A lone phenylalanine sits among the helices that form the binding site on this target, a SnoaL-like domain-containing protein. Other nonpolar side chains keep it company, along with charged glutamates and arginines.

The target sequence: MGLTAMESNLDIIRATYEGASEENVRNLLAALAPNATWTEAAGFPYAGTYTGPEAIIANVFQRLATEWIDYRAEVHTYLADGDRVAAFGVYSGTYRKTGKAMTATFAHLYRLKDGKIVSMEQYVDSAMVRQALVD

The starting design, a 66-residue minibinder: ELSFEELVLLVIMRVYLYLYKKGADEDPDKIEYDEKKNVLIIRVTGYVFIYDFDTEELKPRREDEQ

A model of the two together, with the target as the first chain:
Amino acid sequence: MGLTAMESNLDIIRATYEGASEENVRNLLAALAPNATWTEAAGFPYAGTYTGPEAIIANVFQRLATEWIDYRAEVHTYLADGDRVAAFGVYSGTYRKTGKAMTATFAHLYRLKDGKIVSMEQYVDSAMVRQALVD
Amino acid sequence: ELSFEELVLLVIMRVYLYLYKKGADEDPDKIEYDEKKNVLIIRVTGYVFIYDFDTEELKPRREDEQ
């Protein structure tokens, strides 16, 4: 089998960050396993574990799109080993209700099986995010 | 208030969830705004989605329907 016949776990994950917002969402939905778990860190405003594409979109991505202005997750480092991919980067955005901007470092730890995301865990500088939520 | 671009993203998320529920995994071919009708038209292989900004309704249609 030639290398061009398979998309690597790293390539799958990069495609969920590196395009336009709608392209990233489409690629994420295509990559999610039906019962994938998506864990937002305890200090993040959307803290919790969400199962499946519908819950993930509704509880995380739709809220990011409605509650923040120009929310971005910019990855500066990927590490990939076996069925794991880690993405490290910086969030930026302005919280709509307060008008306050923030930047916060993050890591997302993925596990994939057969080219599908089965879990993601978020690690984030929640103090930097939370200071934007209040006046 | 959400910008036009923010509203478009939310509509696109609804389209992708609809396609996911139908077992489809397809990219939009074309996204257009019809200013006179105030609708967003999203074309994906096999479907046309029309989102009406005035009524806030999203209507899927098969390509072989009017």

Every structure and every effect on binding here is predicted by computer, and none is measured. The starting binder lays its first helix across the site, from E6, which pairs with the target's R96, to K21, which pairs with the target's E54. Edits always refer to the binder.

What happens when that helix takes L10S, Y16Q and L17D together? The variant is expected to be a far weaker binder than the start. L10 rested on the target's Q62, A65 and T66, Y16 on its R26, and L17 on its L29, E54 and I57. With polar replacements the binder cannot be placed reliably, probably because so much nonpolar packing surface is gone.

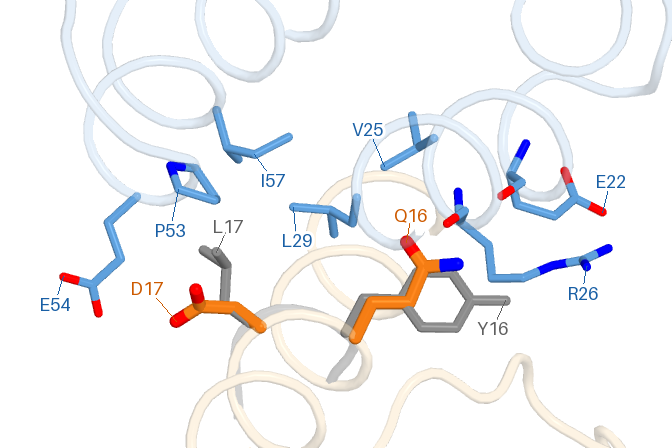
L17D and Y16Q laid onto the earlier pose near target R26, L29, E54 and I57, with old side chains gray, new ones orange and target residues blue. Only one of the repeated predictions is pictured each time, with dashes for its possible hydrogen bonds; the text counts only contacts that most of the models share.

How about I12Q, Y20K and D27N? A weaker binder is expected, so the start remains the running best. I12 and Y20 lay against the target's E22 and P53, while D27, in a loop, made a salt bridge to its R26. The variant has no dependable pose, and the blame cannot be divided.

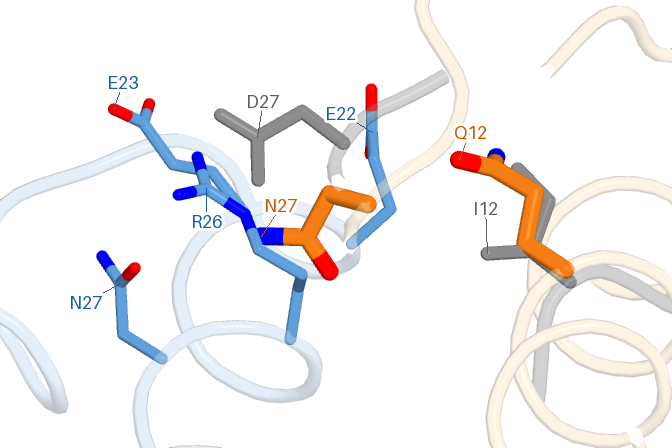
D27N and I12Q laid onto the earlier pose beside target E22 and R26.

What does E26L do in that loop? It is expected to give a stronger binder, and it is carried forward. The glutamate had no steady partner, whereas leucine settles against the target's R26, L29 and A30, plausibly covering unused nonpolar surface. Nearby, Y16 gains hydrogen bonds to the target's E22 and R26, and P28 replaces D27 in packing against that arginine.

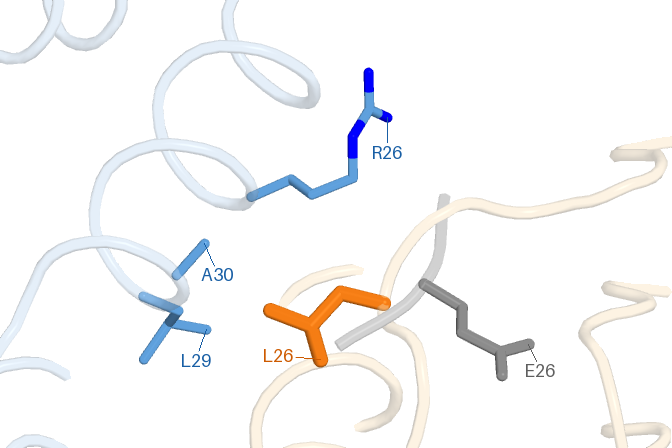
E26L with target R26, L29 and A30.

What comes of adding L9I and I31K? This variant is expected to be a far stronger binder and becomes the running best. Isoleucine keeps the helix's contact with the target's S21 and E22. On the first strand, K31 forms a salt bridge to E22 where I31 had no lasting contact. That pairing may well explain the gain, which comes despite Y16 losing its new hydrogen bonds, but the edits are not separated here.

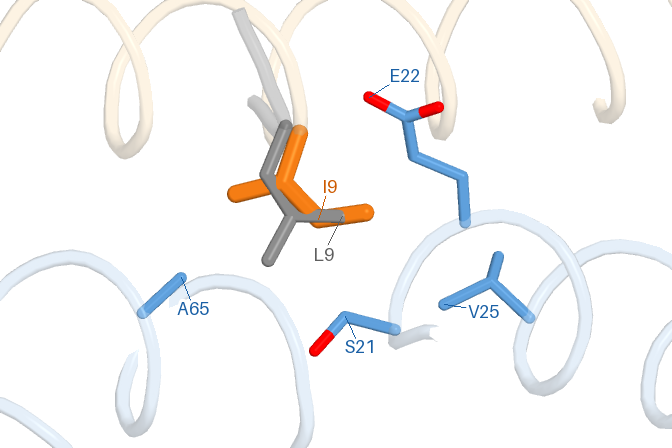
L9I with target S21, E22, V25 and A65.

Does L7I matter? Predicted binding is about the same, and the edit is not kept. Neither side chain at this helix position makes steady contact with the target.

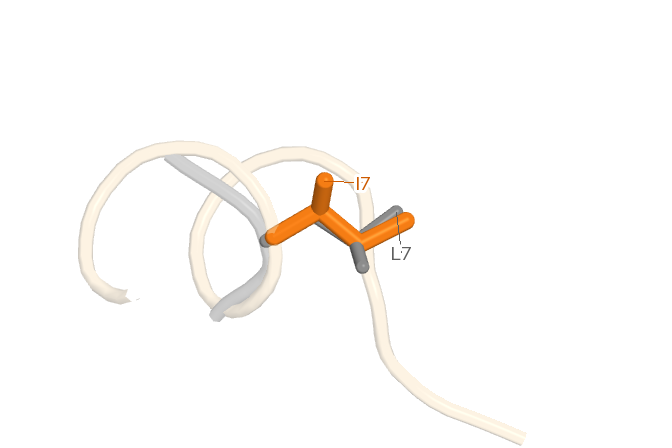
L7I, with no target residue close enough to draw.

Where do E1G, E6Q and L10A lead? The result is expected to be a far weaker binder. G1 adds a backbone hydrogen bond to the target's R96, while Q6 trades the salt bridge there for hydrogen bonds. Alanine makes a backbone hydrogen bond to the target's Q62 but loses leucine's packing against Q62, A65 and T66, perhaps leaving that patch underfilled.

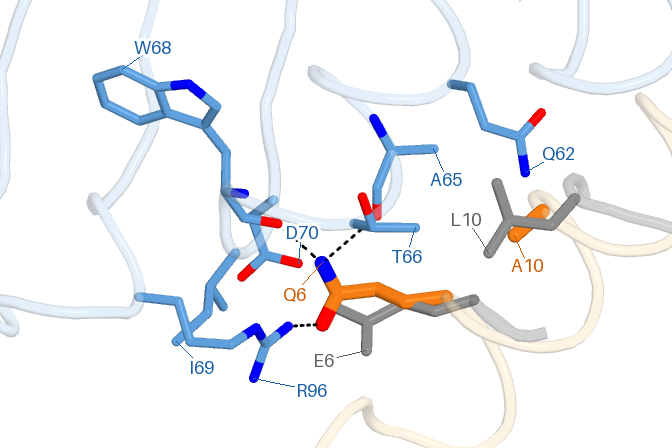
E6Q and L10A with target Q62, A65, T66, W68 and R96.

And P28A on its own? Here too a far weaker binder is expected. The loop proline lay against the target's R26, which alanine only grazes. Proline also restricts the backbone, so it may help hold this loop in shape.

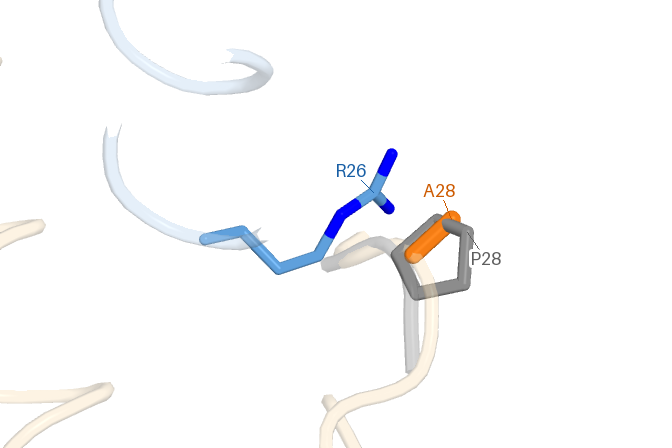
P28A beside target R26.

How does the running best take Y16E with L26W? It is expected to become a far weaker binder, with no reliable pose. Glutamate removes the ring that lay on the target's R26, and tryptophan may be too bulky for leucine's spot on the target's L29 and A30. Either could be responsible.

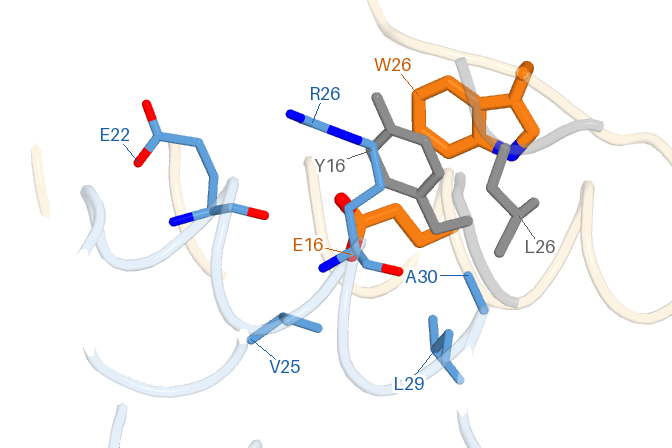
Y16E and L26W with target E22, R26, L29 and A30.

What if the strand carries K31Y? The prediction is a weaker binder, so lysine stays. Tyrosine touches the target's E22 but cannot form a salt bridge, and Y16 shifts from the target's R26 to its L29. With both isoleucine and tyrosine appearing in lower-ranked designs, positive charge seems to suit this position.

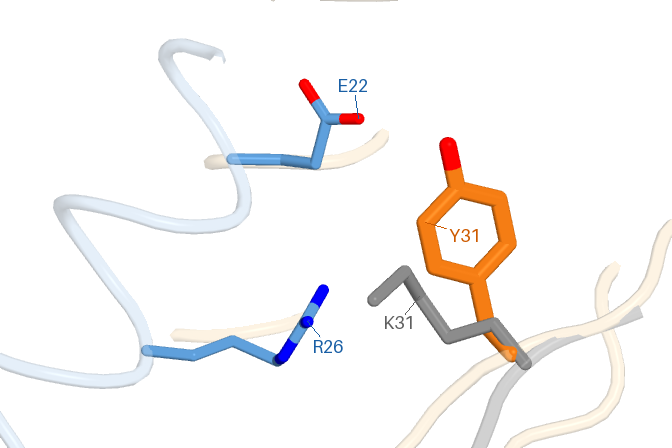
K31Y near target E22 and R26, with the old binder laid onto the new pose.

What is the effect of R14M in the helix? The variant is expected to be a weaker binder. Both side chains merely brush the target's Q62, and although L17 slips off the target's P53, the contacts offer no clear explanation.

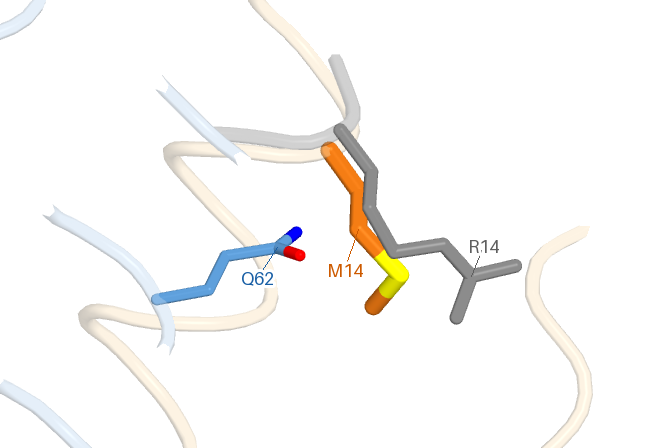
R14M beside target Q62.

How do E6Q, L10I and M13Q fare together? They are expected to make a weaker binder. Q6 again gives up the salt bridge, while I10 still reaches the target's A65 and T66. M13 spanned the target's V25, I57, Q62 and F61, the site's phenylalanine. Glutamine adds hydrogen bonds there but loses I57, and may be too polar for these surroundings.

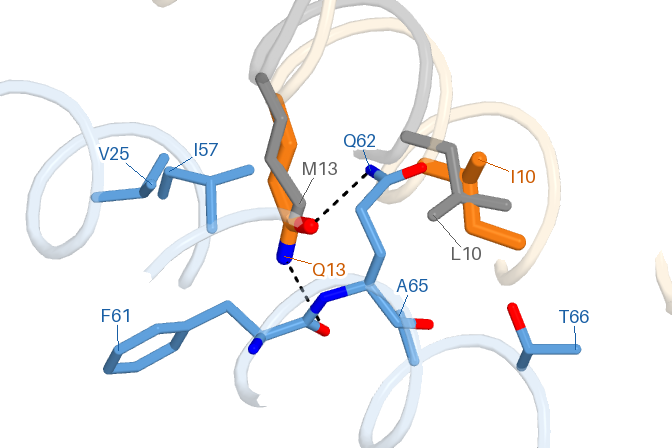
M13Q and L10I with target V25, I57, F61, Q62, A65 and T66.

What about L17A with K21R? Expect a far weaker binder, and one that cannot be placed with confidence. In the running best, L17 covers the target's P53 and E54, and K21 pairs with E54. Since arginine keeps the charge, the shortened leucine is the likelier cause, though it is not tested alone.

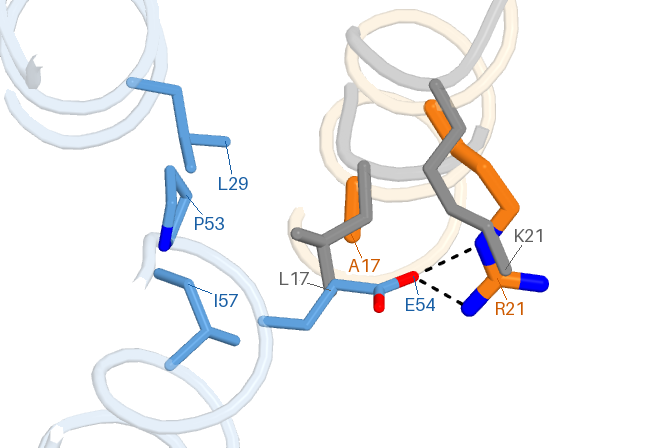
L17A and K21R with target L29, P53, E54 and I57.

What follows from E1G, E5K and I9L? This variant is expected to be a stronger binder and takes over as the running best. Position 1 still only skims the target's R96, position 5 has no steady contact, and leucine meets the target's S21 and E22 as isoleucine did. Farther along, Y20 gains contact with the target's L29, but the edited positions show no obvious cause.

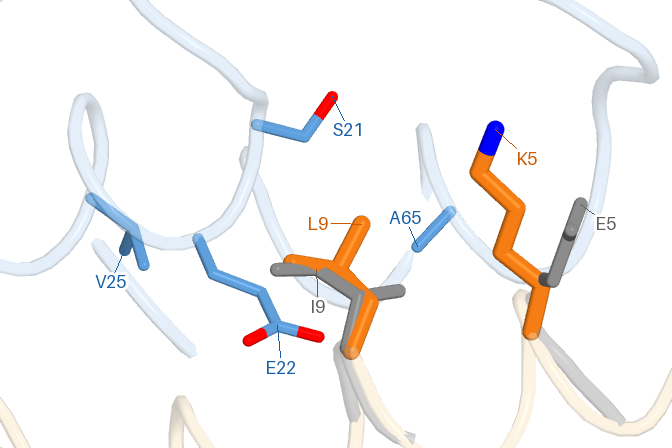
I9L and E5K with target S21, E22, V25 and A65.

How does pairing M13L with L26F turn out? A far weaker binder is expected, and no trustworthy pose emerges. Branched leucine may not fit where flexible methionine lies among the target's V25, I57 and F61. Alternatively, phenylalanine may crowd the target's L29 and A30, as suspected for tryptophan.

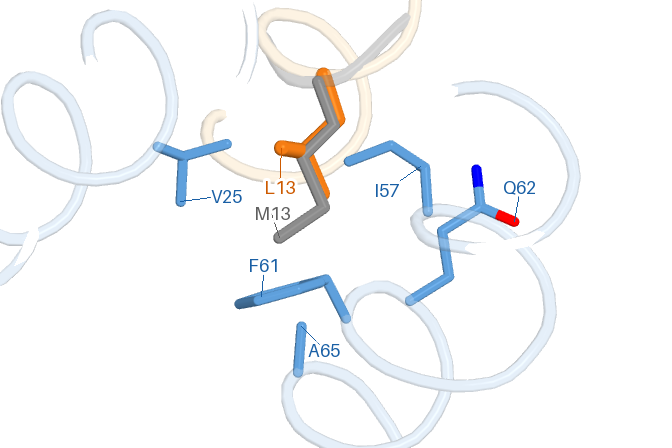
M13L with target V25, I57, F61 and Q62.

What does E6Q do alone? Expected binding is essentially unchanged, and the running best keeps E6. Hydrogen bonds to the target's R96 and to the backbone of its A65 and W68 apparently make up for the salt bridge. This suggests that the earlier losses involving E6Q owe more to its companion edits.

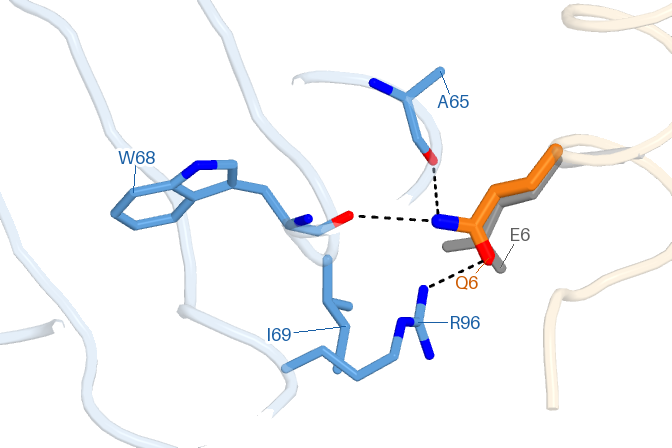
E6Q with target A65, W68, I69 and R96.

And if E6Q comes with L9I and M13Q? That combination is expected to be a far weaker binder. I9 keeps the target's S21 but lets go of E22, Q13 again misses the target's I57, and Y20 loses its hold on the target's L29 and L32. E6Q and L9I have each been tolerated before, so suspicion falls mainly on M13Q.

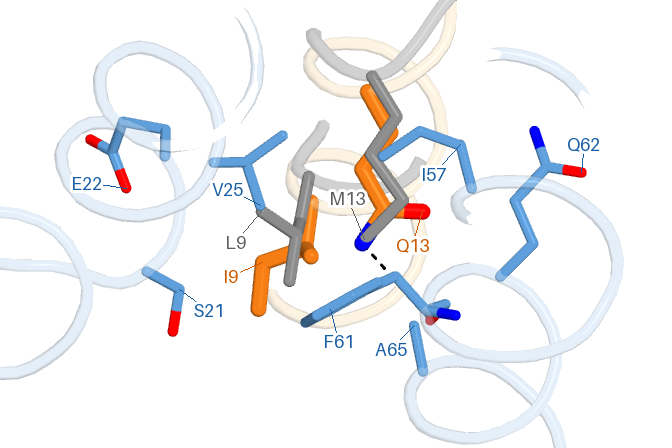
M13Q and L9I with target S21, E22, V25, I57 and F61.

What happens with E6Q, L9N and K30E? The variant is expected to bind far more weakly. Asparagine hardly reaches the target's S21 and E22, where leucine sat, and L10, L17 and Y20 each lose some packing. Position 30, on the strand, has no steady contact either way, though reversing its charge could also contribute.

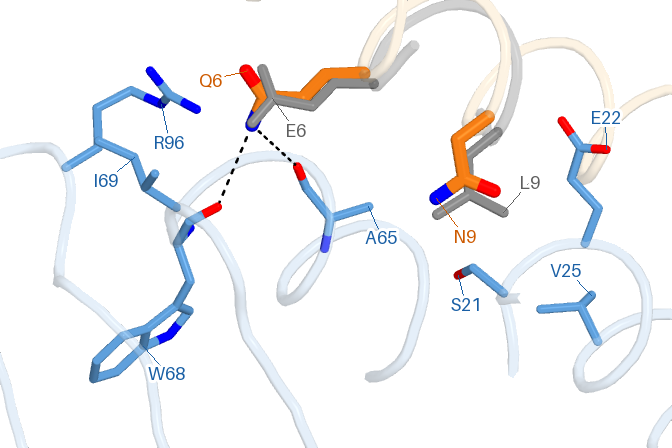
E6Q and L9N with target S21, E22, A65, W68 and R96.

How do E6Q, L9K and L10A compare with the running best? They are expected to yield a far weaker binder. Lysine lies against the target's S21 and A65 without pairing with E22. As in the other L10A variant, leucine's packing disappears and M13 moves from the target's I57 toward A65, hinting that L10 helps seat the helix.

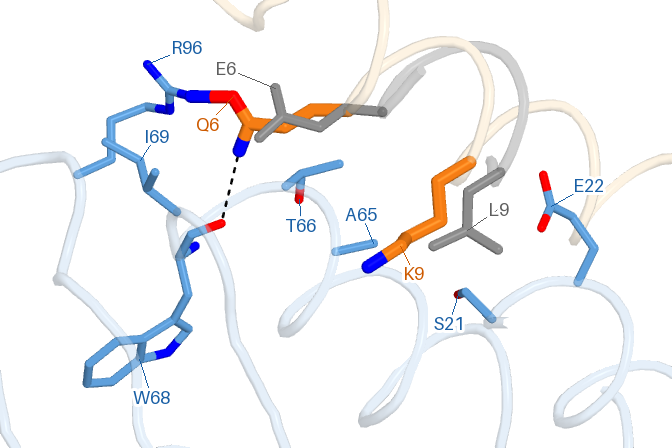
E6Q and L9K with target S21, E22, A65, T66 and R96.

The best design overall carries E1G, E5K, E26L and I31K, with position 9 back at leucine. It is expected to be a far stronger binder than the start, and its interface is predicted with confidence.

Its sequence: GLSFKELVLLVIMRVYLYLYKKGADLDPDKKEYDEKKNVLIIRVTGYVFIYDFDTEELKPRREDEQ

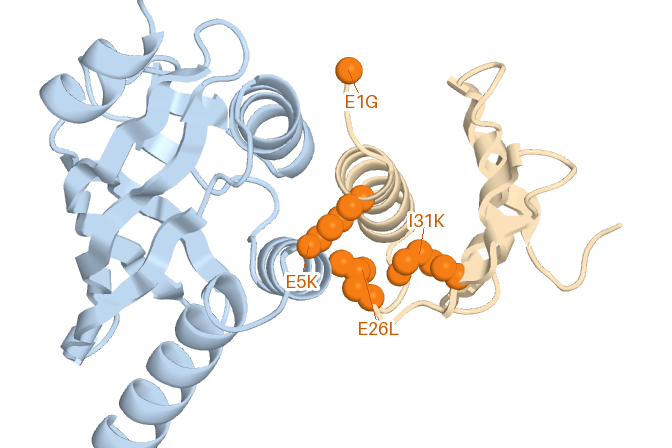
The whole final complex, with the target pale blue, the binder pale orange and side chains that differ from the start as orange spheres.

For this target, the predictions favor a helix with a well-filled nonpolar face. That means methionine at 13 against the target's V25, I57 and F61, and leucine at 10 against its Q62, A65 and T66. It also means leucine at 17 on the target's P53 and E54, and leucine or isoleucine at 9 on its S21 and E22. The binder's I12, Y16 and Y20 complete the face. Variants that shrink these side chains or make them polar rank lower, though the evidence comes from combined edits.

Beyond the helix, single edits give firmer guidance. The predictions favor leucine at 26 on the target's L29 and A30, proline at 28 on its R26, and lysine at 31 opposite its E22. Back on the helix, glutamate or glutamine at 6 can serve the target's R96, and arginine is preferred to methionine at 14. Being nonpolar is not enough by itself: variants with a large aromatic ring at 26, one of them also carrying leucine at 13, are predicted to bind far more weakly.